The binder covers a mostly helical surface of the CRISPR system Cms protein Csm2 from Methanococcaceae, where nonpolar side chains lie beside a stretch of mixed charge. The starting design is a 70-residue minibinder, two helices joined by an aspartate-rich loop. All structures and binding outcomes here are predicted, and none is measured.

Target sequence: MNWKTHPNIKFKGGDNFMNDNKYKNQENKNQGNNQNQKENKAMDDYINKILNLNSENVGVLIKKADLLAKRIGDRKENNGKKYGISSSKLRDFYDYVVRIKESETGNWYLKLMLLKPKIVYHVNKEKNKDKREALRIFNSEMNKILAKIDKNNPKHFENFLIFFEAVVAYHKGYTKSK

Starting binder: HSEEVPALLRLIRLYLRALADDADDDDDSGSGDDDDDDDDDDASSAARRRRWRARILAKLLELLAQAMSS

Each trial edits the parent sequence, the best design so far, and is compared with it. Target residues are labelled as such; all others are the binder's.

## Trial 1

The edits are Leu8 to Val, Arg49 to Lys, Lys59 to Asp and Leu63 to Met. Computed binding goes down. In the parent, both leucines touch target Val58, Arg49 forms a salt bridge with target Asp95, and Lys59 sits near target Lys155. Asp59 might ease that repulsion, but the variant cannot be placed reliably, so the individual effects are unknown.

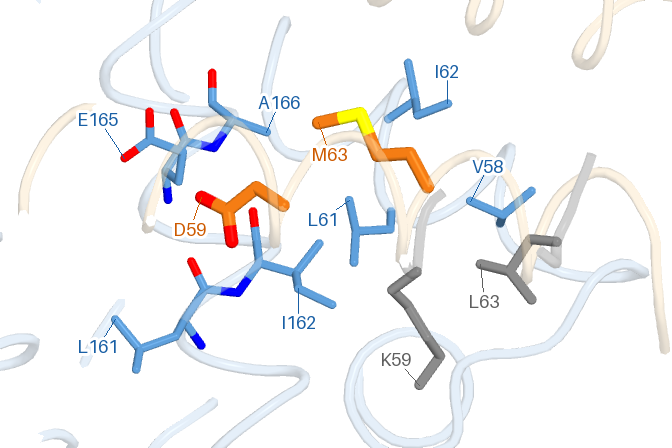
Leu63 to Met and Lys59 to Asp on the parent's pose near target Val58 and Ile162, with old side chains gray, new ones orange and target residues blue. These views use one predicted model apiece and draw its polar contacts as dashes; the discussion ignores those that don't recur across predictions.

## Trial 2

With Tyr15 to Ser and Leu63 to Lys, predicted affinity is lower. Tyr15 lies against target Glu165 and hydrogen-bonds to the backbone of target Ala166, while Leu63 rests on target Leu53, Asn54, Ser55 and Val58. The new pose is uncertain, but shrinking one side chain and charging the other plausibly costs packing.

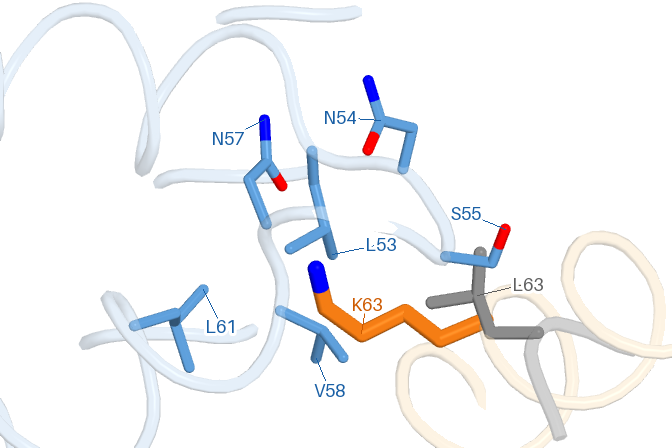
Leu63 to Lys on the parent's pose, beside target Leu53, Ser55 and Val58.

## Trial 3

Asp24 to Ile and Ser45 to Arg give a predicted gain. Position 24 makes no lasting contact either way. In helix 2, Ser45 only grazes target Asp95, whereas the longer, positive Arg45 lies against that acid. Asp21 also gains a salt bridge to target Lys172, so the credit is uncertain. Both edits enter the parent sequence.

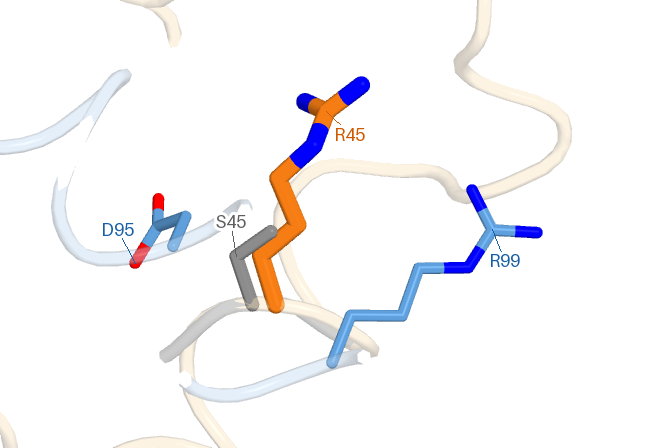
Ser45 to Arg, with target Asp95 and Arg99.

## Trial 4

Ala18 to Met with Leu63 to Ile is disfavored by the calculation. Ala18 just brushes target Glu165, and Leu63 sits on the target loop from Leu53 to Ser55. Isoleucine branches nearer the backbone and may fit differently, but no dependable pose emerges to show this.

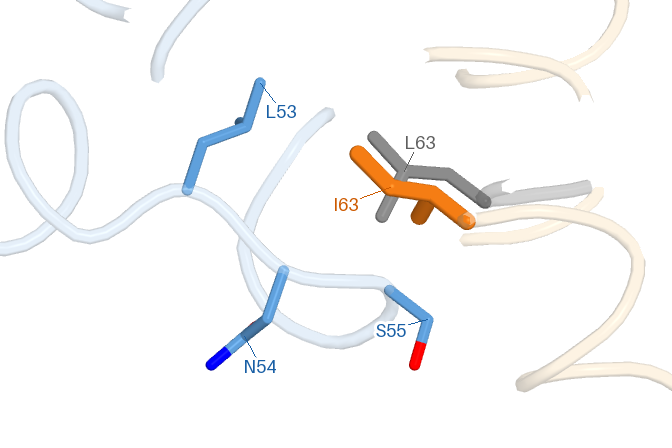
Leu63 to Ile, with target Leu53, Asn54 and Ser55.

## Trial 5

This trial combines Leu14 to Ile, Tyr15 to Leu, Ser31 to Gly and Trp52 to Arg. The predicted effect is strongly positive. Ile14 keeps the contacts with target Ala169 and Tyr170. Leu15 stays on target Glu165 without tyrosine's hydrogen bonds, and position 31 still skims target Asp92.

Arg52 gives up tryptophan's contacts with target Tyr94 and Leu161, stays on target Val98 and Lys101, and adds a salt bridge to target Glu102. A long chain with a charged tip may suit this border between nonpolar and acidic surface, though no edit is isolated. Elsewhere, Leu8 gains target Ile62 and the Asp21 bridge disappears. All four edits carry forward.

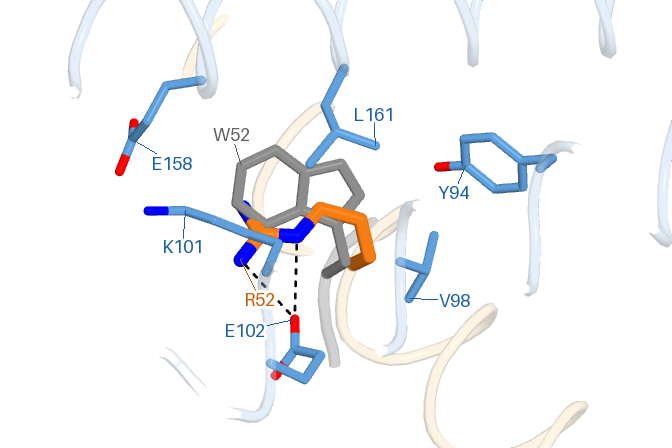
Trp52 to Arg, with target Tyr94, Val98, Lys101 and Glu102.

## Trial 6

Ile14 to Phe, Asp40 to Arg and Arg53 to Asn bring a large predicted loss. The parent has Ile14 on target Ala169 and Tyr170, and salt bridges from Asp40 to target Arg99 and from Arg53 to target Glu165. The variant's placement is unreliable, but reversing one charge and removing another is a likely cause.

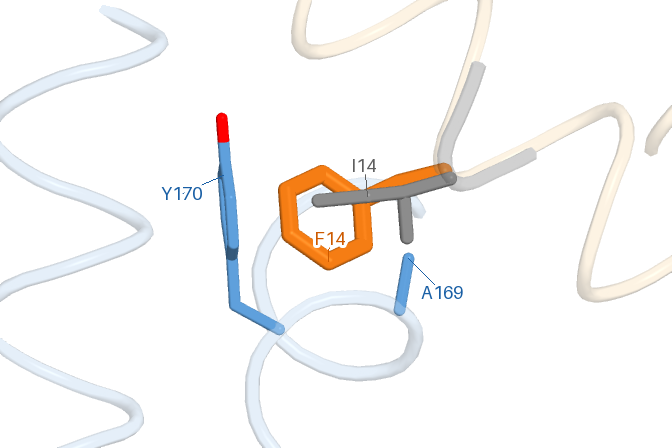
Ile14 to Phe, with target Ala169 and Tyr170.

## Trial 7

For Leu11 to Phe and Leu15 to Phe, computed binding goes down sharply. Both rings keep the leucines' partners: target Ile62, Ala166 and Tyr170 for position 11, and target Glu165 for position 15. However, Glu4 loses its hydrogen bond to the backbone of target Gly59, Ala7 leaves target Ile62, and Arg45 leaves target Asp95. The added bulk may keep the binder from seating closely.

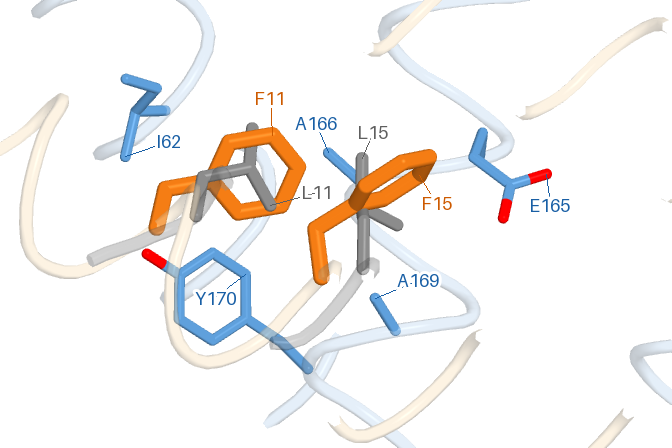
Leu11 to Phe and Leu15 to Phe, with target Ile62, Glu165, Ala166 and Tyr170.

## Trial 8

The edits Ile14 to Met, Asp28 to Ala, Arg45 to Asn and Ile56 to Met leave predicted affinity much lower. Asp28 hardly reaches target Arg91, but the others disturb established contacts on both helices, including Ile56 against target Ile162 and Glu165. With the pose unresolved, the cause stays open.

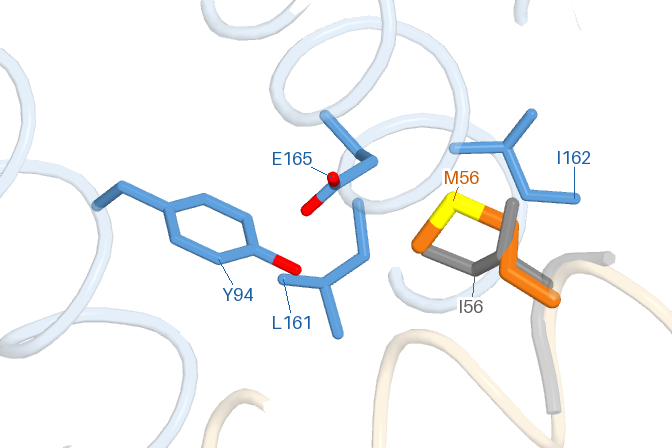
Ile56 to Met, with target Leu161, Ile162 and Glu165.

## Trial 9

Asp37 to Glu with Ile56 to Tyr is strongly disfavored by the calculation. The loop edit conserves charge at a position with no stable contact. Suspicion therefore falls on Tyr56, perhaps too large for the site beside target Ile162 and Glu165, although no trustworthy pose confirms this.

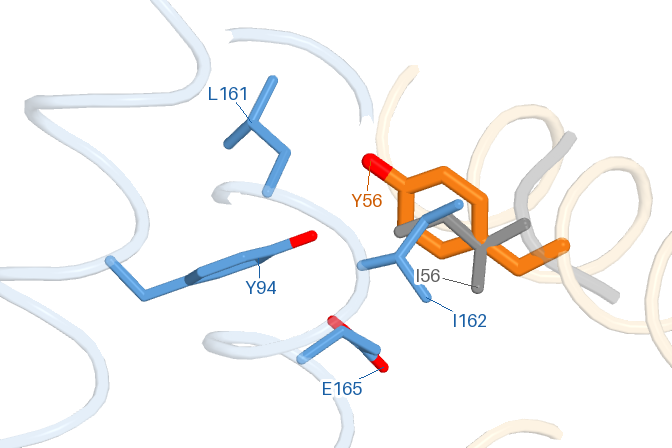
Ile56 to Tyr, with target Tyr94, Ile162 and Glu165.

## Trial 10

Ala7 to Glu, Gly31 to Ala, Asp35 to Val and Ala67 to Gly have a strongly negative predicted effect. Positions 31 and 67 are marginal contacts, but Ala7 touches target Ile62 and Asp35 pairs with target Lys118. The new pose is uncertain; a charge against nonpolar surface and a missing salt bridge could each matter.

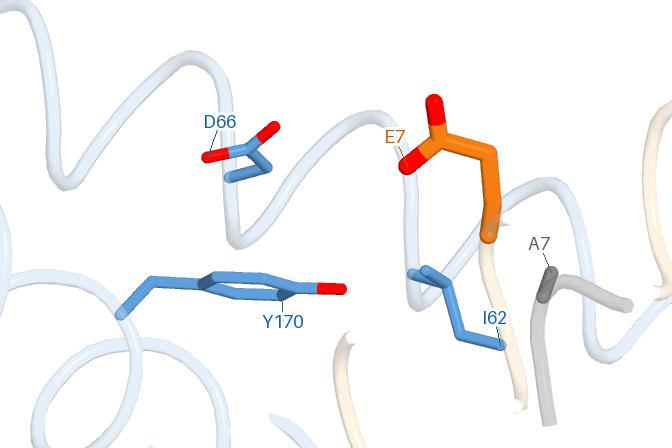
Ala7 to Glu, with target Ile62, Asp66 and Tyr170.

## Trial 11

After Arg10 to Phe, Leu15 to Arg and Arg45 to Gln, computed binding goes down steeply. The edits remove the charge that bridges to target Asp66 and the one beside target Asp95. Arg15 could in principle pair with target Glu165, which Leu15 touches, but the variant finds no convincing position.

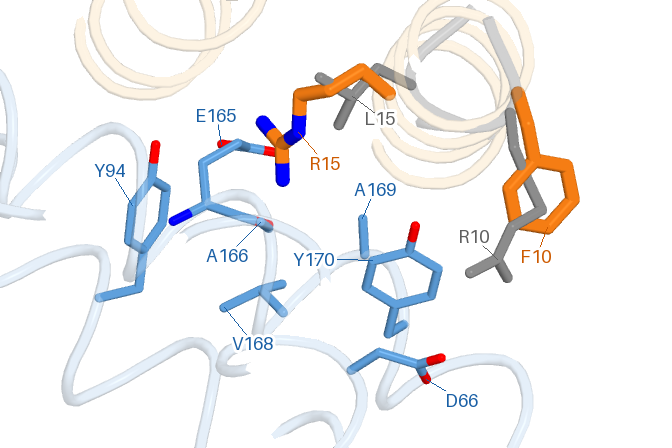
Arg10 to Phe and Leu15 to Arg on the parent's pose, with target Asp66, Glu165 and Tyr170.

## Trial 12

With Glu4 to Arg, Leu8 to Met, Arg10 to Glu and Arg48 to Ile, predicted affinity is about unchanged. The binder shifts. Position 4 trades its hydrogen bond to target Gly59 for a salt bridge to target Glu56, and position 10 trades its bridge to target Asp66 for a hydrogen bond to target Tyr170. Met8 keeps target Val58 but swaps target Ile62 for Ser55. Ile48 keeps target Glu102 without the repulsion from target Arg99, while Leu11 slides off target Ala166 and Tyr170. Gains and losses appear to cancel, and the parent sequence stays.

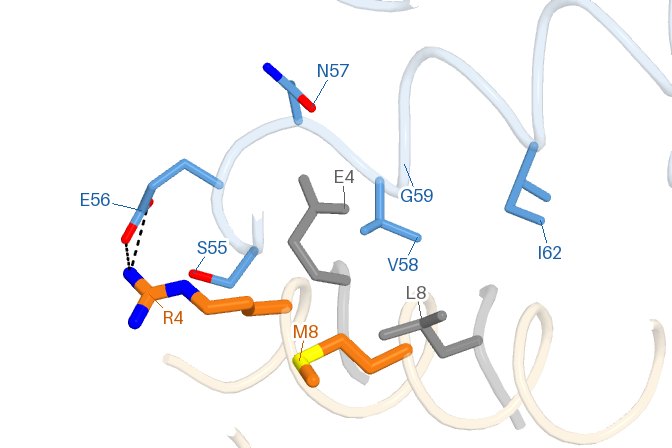
Glu4 to Arg and Leu8 to Met, with target Ser55, Glu56, Val58 and Gly59.

## Trial 13

Leu15 to Trp and Asp34 to Asn produce a large predicted loss. Asp34 has no persistent partner, so the big ring replacing leucine against target Glu165 is the likelier cause. The variant's pose is too uncertain to verify crowding.

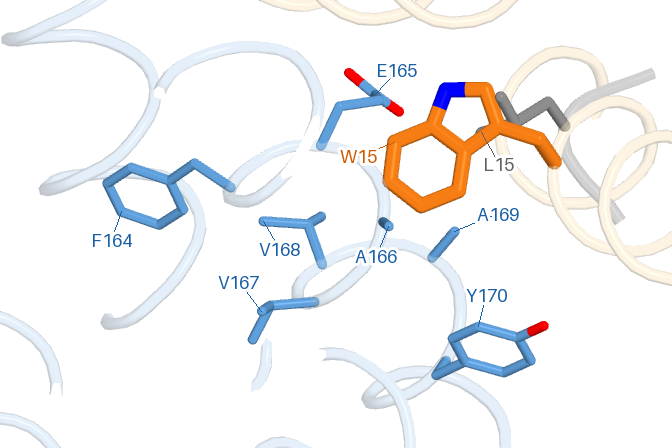
Leu15 to Trp on the parent's pose, with target Glu165, Ala166 and Ala169.

## Trial 14

Pairing Leu8 to Asn with Leu15 to Phe makes predicted affinity far lower. The binder adopts a different pose in which neither position holds a contact. Polar asparagine is probably a poor substitute on target Val58 and Ile62, but Phe15, now away from target Glu165, may share the blame.

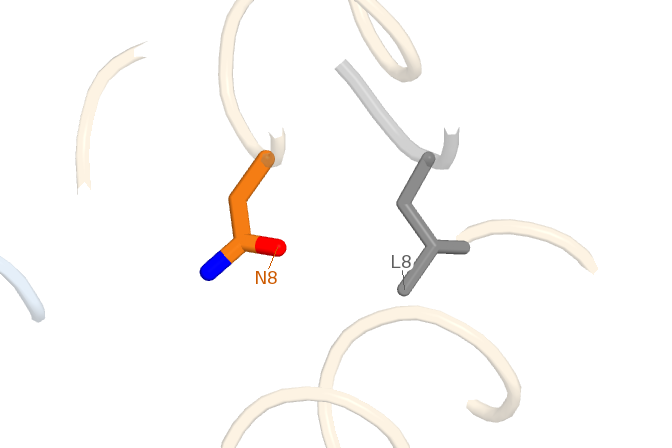
Leu8 to Asn, with the parent overlaid on the variant's pose and no target residue near enough to draw.

## Trial 15

The predicted effect of Arg45 to Tyr and Arg53 to Lys is strongly negative. Lys53 preserves the salt bridge to target Glu165. Tyr45, however, lies on target Arg99 instead of Asp95, and both Asp40 and Arg48 lose their contacts with that arginine. The ring may displace them.

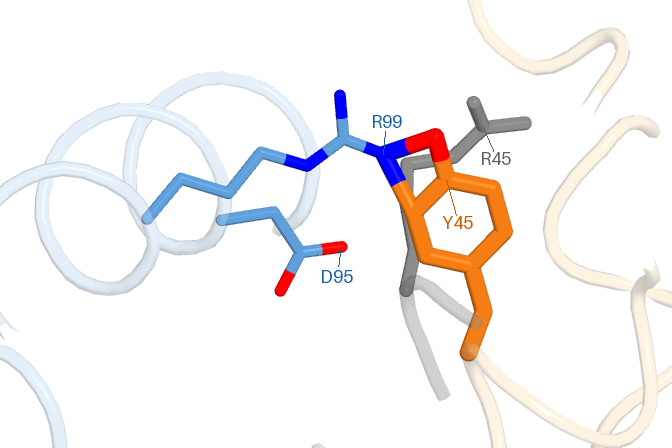
Arg45 to Tyr, with target Asp95 and Arg99.

## Trial 16

Asp28 to Asn with Arg48 to Tyr is heavily disfavored by the calculation. Asn28 loses a faint contact with target Arg91. Tyr48 keeps target Glu102 but leaves target Arg99, which now has the like-charged Arg45 nearby and no bridge to Asp40. That rearrangement may outweigh any relief from removing the Arg48 charge.

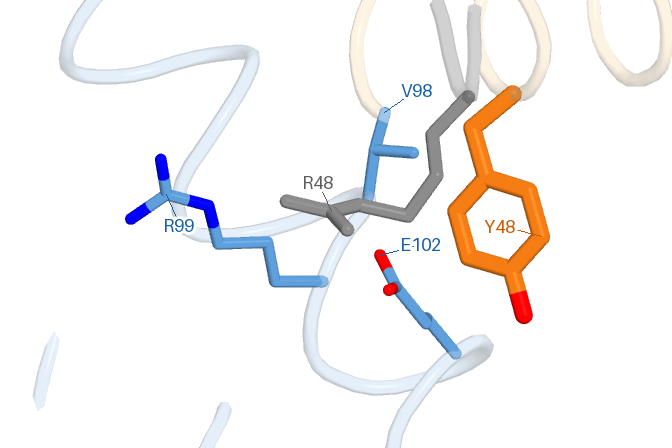
Arg48 to Tyr, with target Val98, Arg99 and Glu102.

## Trial 17

With Ala18 to Met, Ile56 to Thr and Gln66 to Glu, computed binding goes up. Met18 reaches target Ala169 and Lys172, where alanine had no stable contact. Thr56, branched like isoleucine but smaller, keeps target Ile162 and Glu165, and Glu66 settles against target Ser55. Leu15 gains target Ala169, while Glu4 loses its hydrogen bond and Leu11 leaves target Ile62. Broader packing may explain the gain, but Met18 also appears in the disfavored trial 4 and earns no separate credit. All three edits are kept.

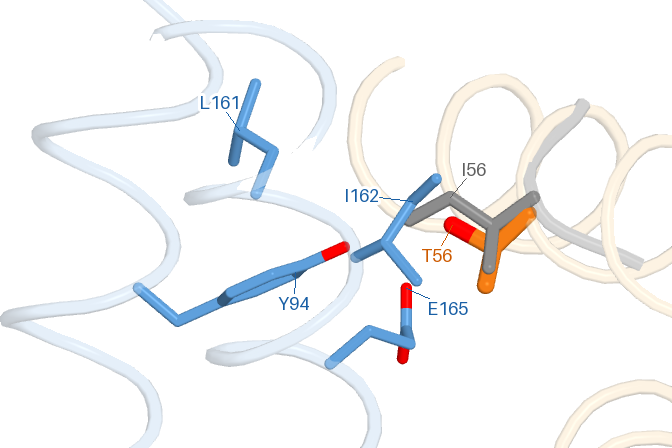
Ile56 to Thr, with target Tyr94, Ile162 and Glu165.

## The resulting design

The best design carries the edits of trials 3, 5 and 17. Its predicted affinity is far higher than the starting design's, and its interface is modelled with confidence.

Final binder: HSEEVPALLRLIRILLRMLADDAIDDDDSGGGDDDDDDDDDDASRAARRRRRRARTLAKLLELLAEAMSS

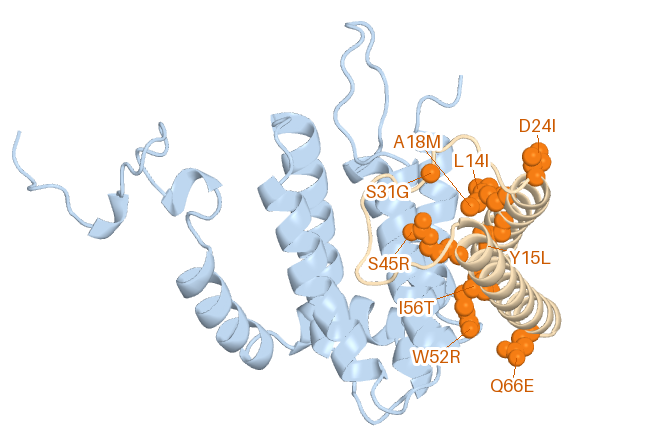
The final complex, with the target pale blue, the binder pale orange and side chains that differ from the start as orange spheres.

## What the predictions favor

On helix 1, the predictions favor aliphatic side chains: Ala7 and Leu8 against target Val58 and Ile62, and Leu11, Ile14, Leu15 and Met18 along target Ala166, Ala169 and Tyr170. On helix 2, they favor compact Thr56 against target Ile162 and Leu63 on the loop around target Leu53.

The charged stretch is best matched by arginines at 45 and 49 for target Asp95, at 52 for target Glu102 and Glu158, and at 53 for target Glu165. Acidic Asp40 in the loop complements target Arg99.

The calculations argue against introducing aromatic rings at 11, 14, 15, 45, 48 or 56, placing polar or charged groups at 7, 8 or 63, and breaking the Asp40 salt bridge. Every trial combines edits, so these preferences are inferences from groups of changes.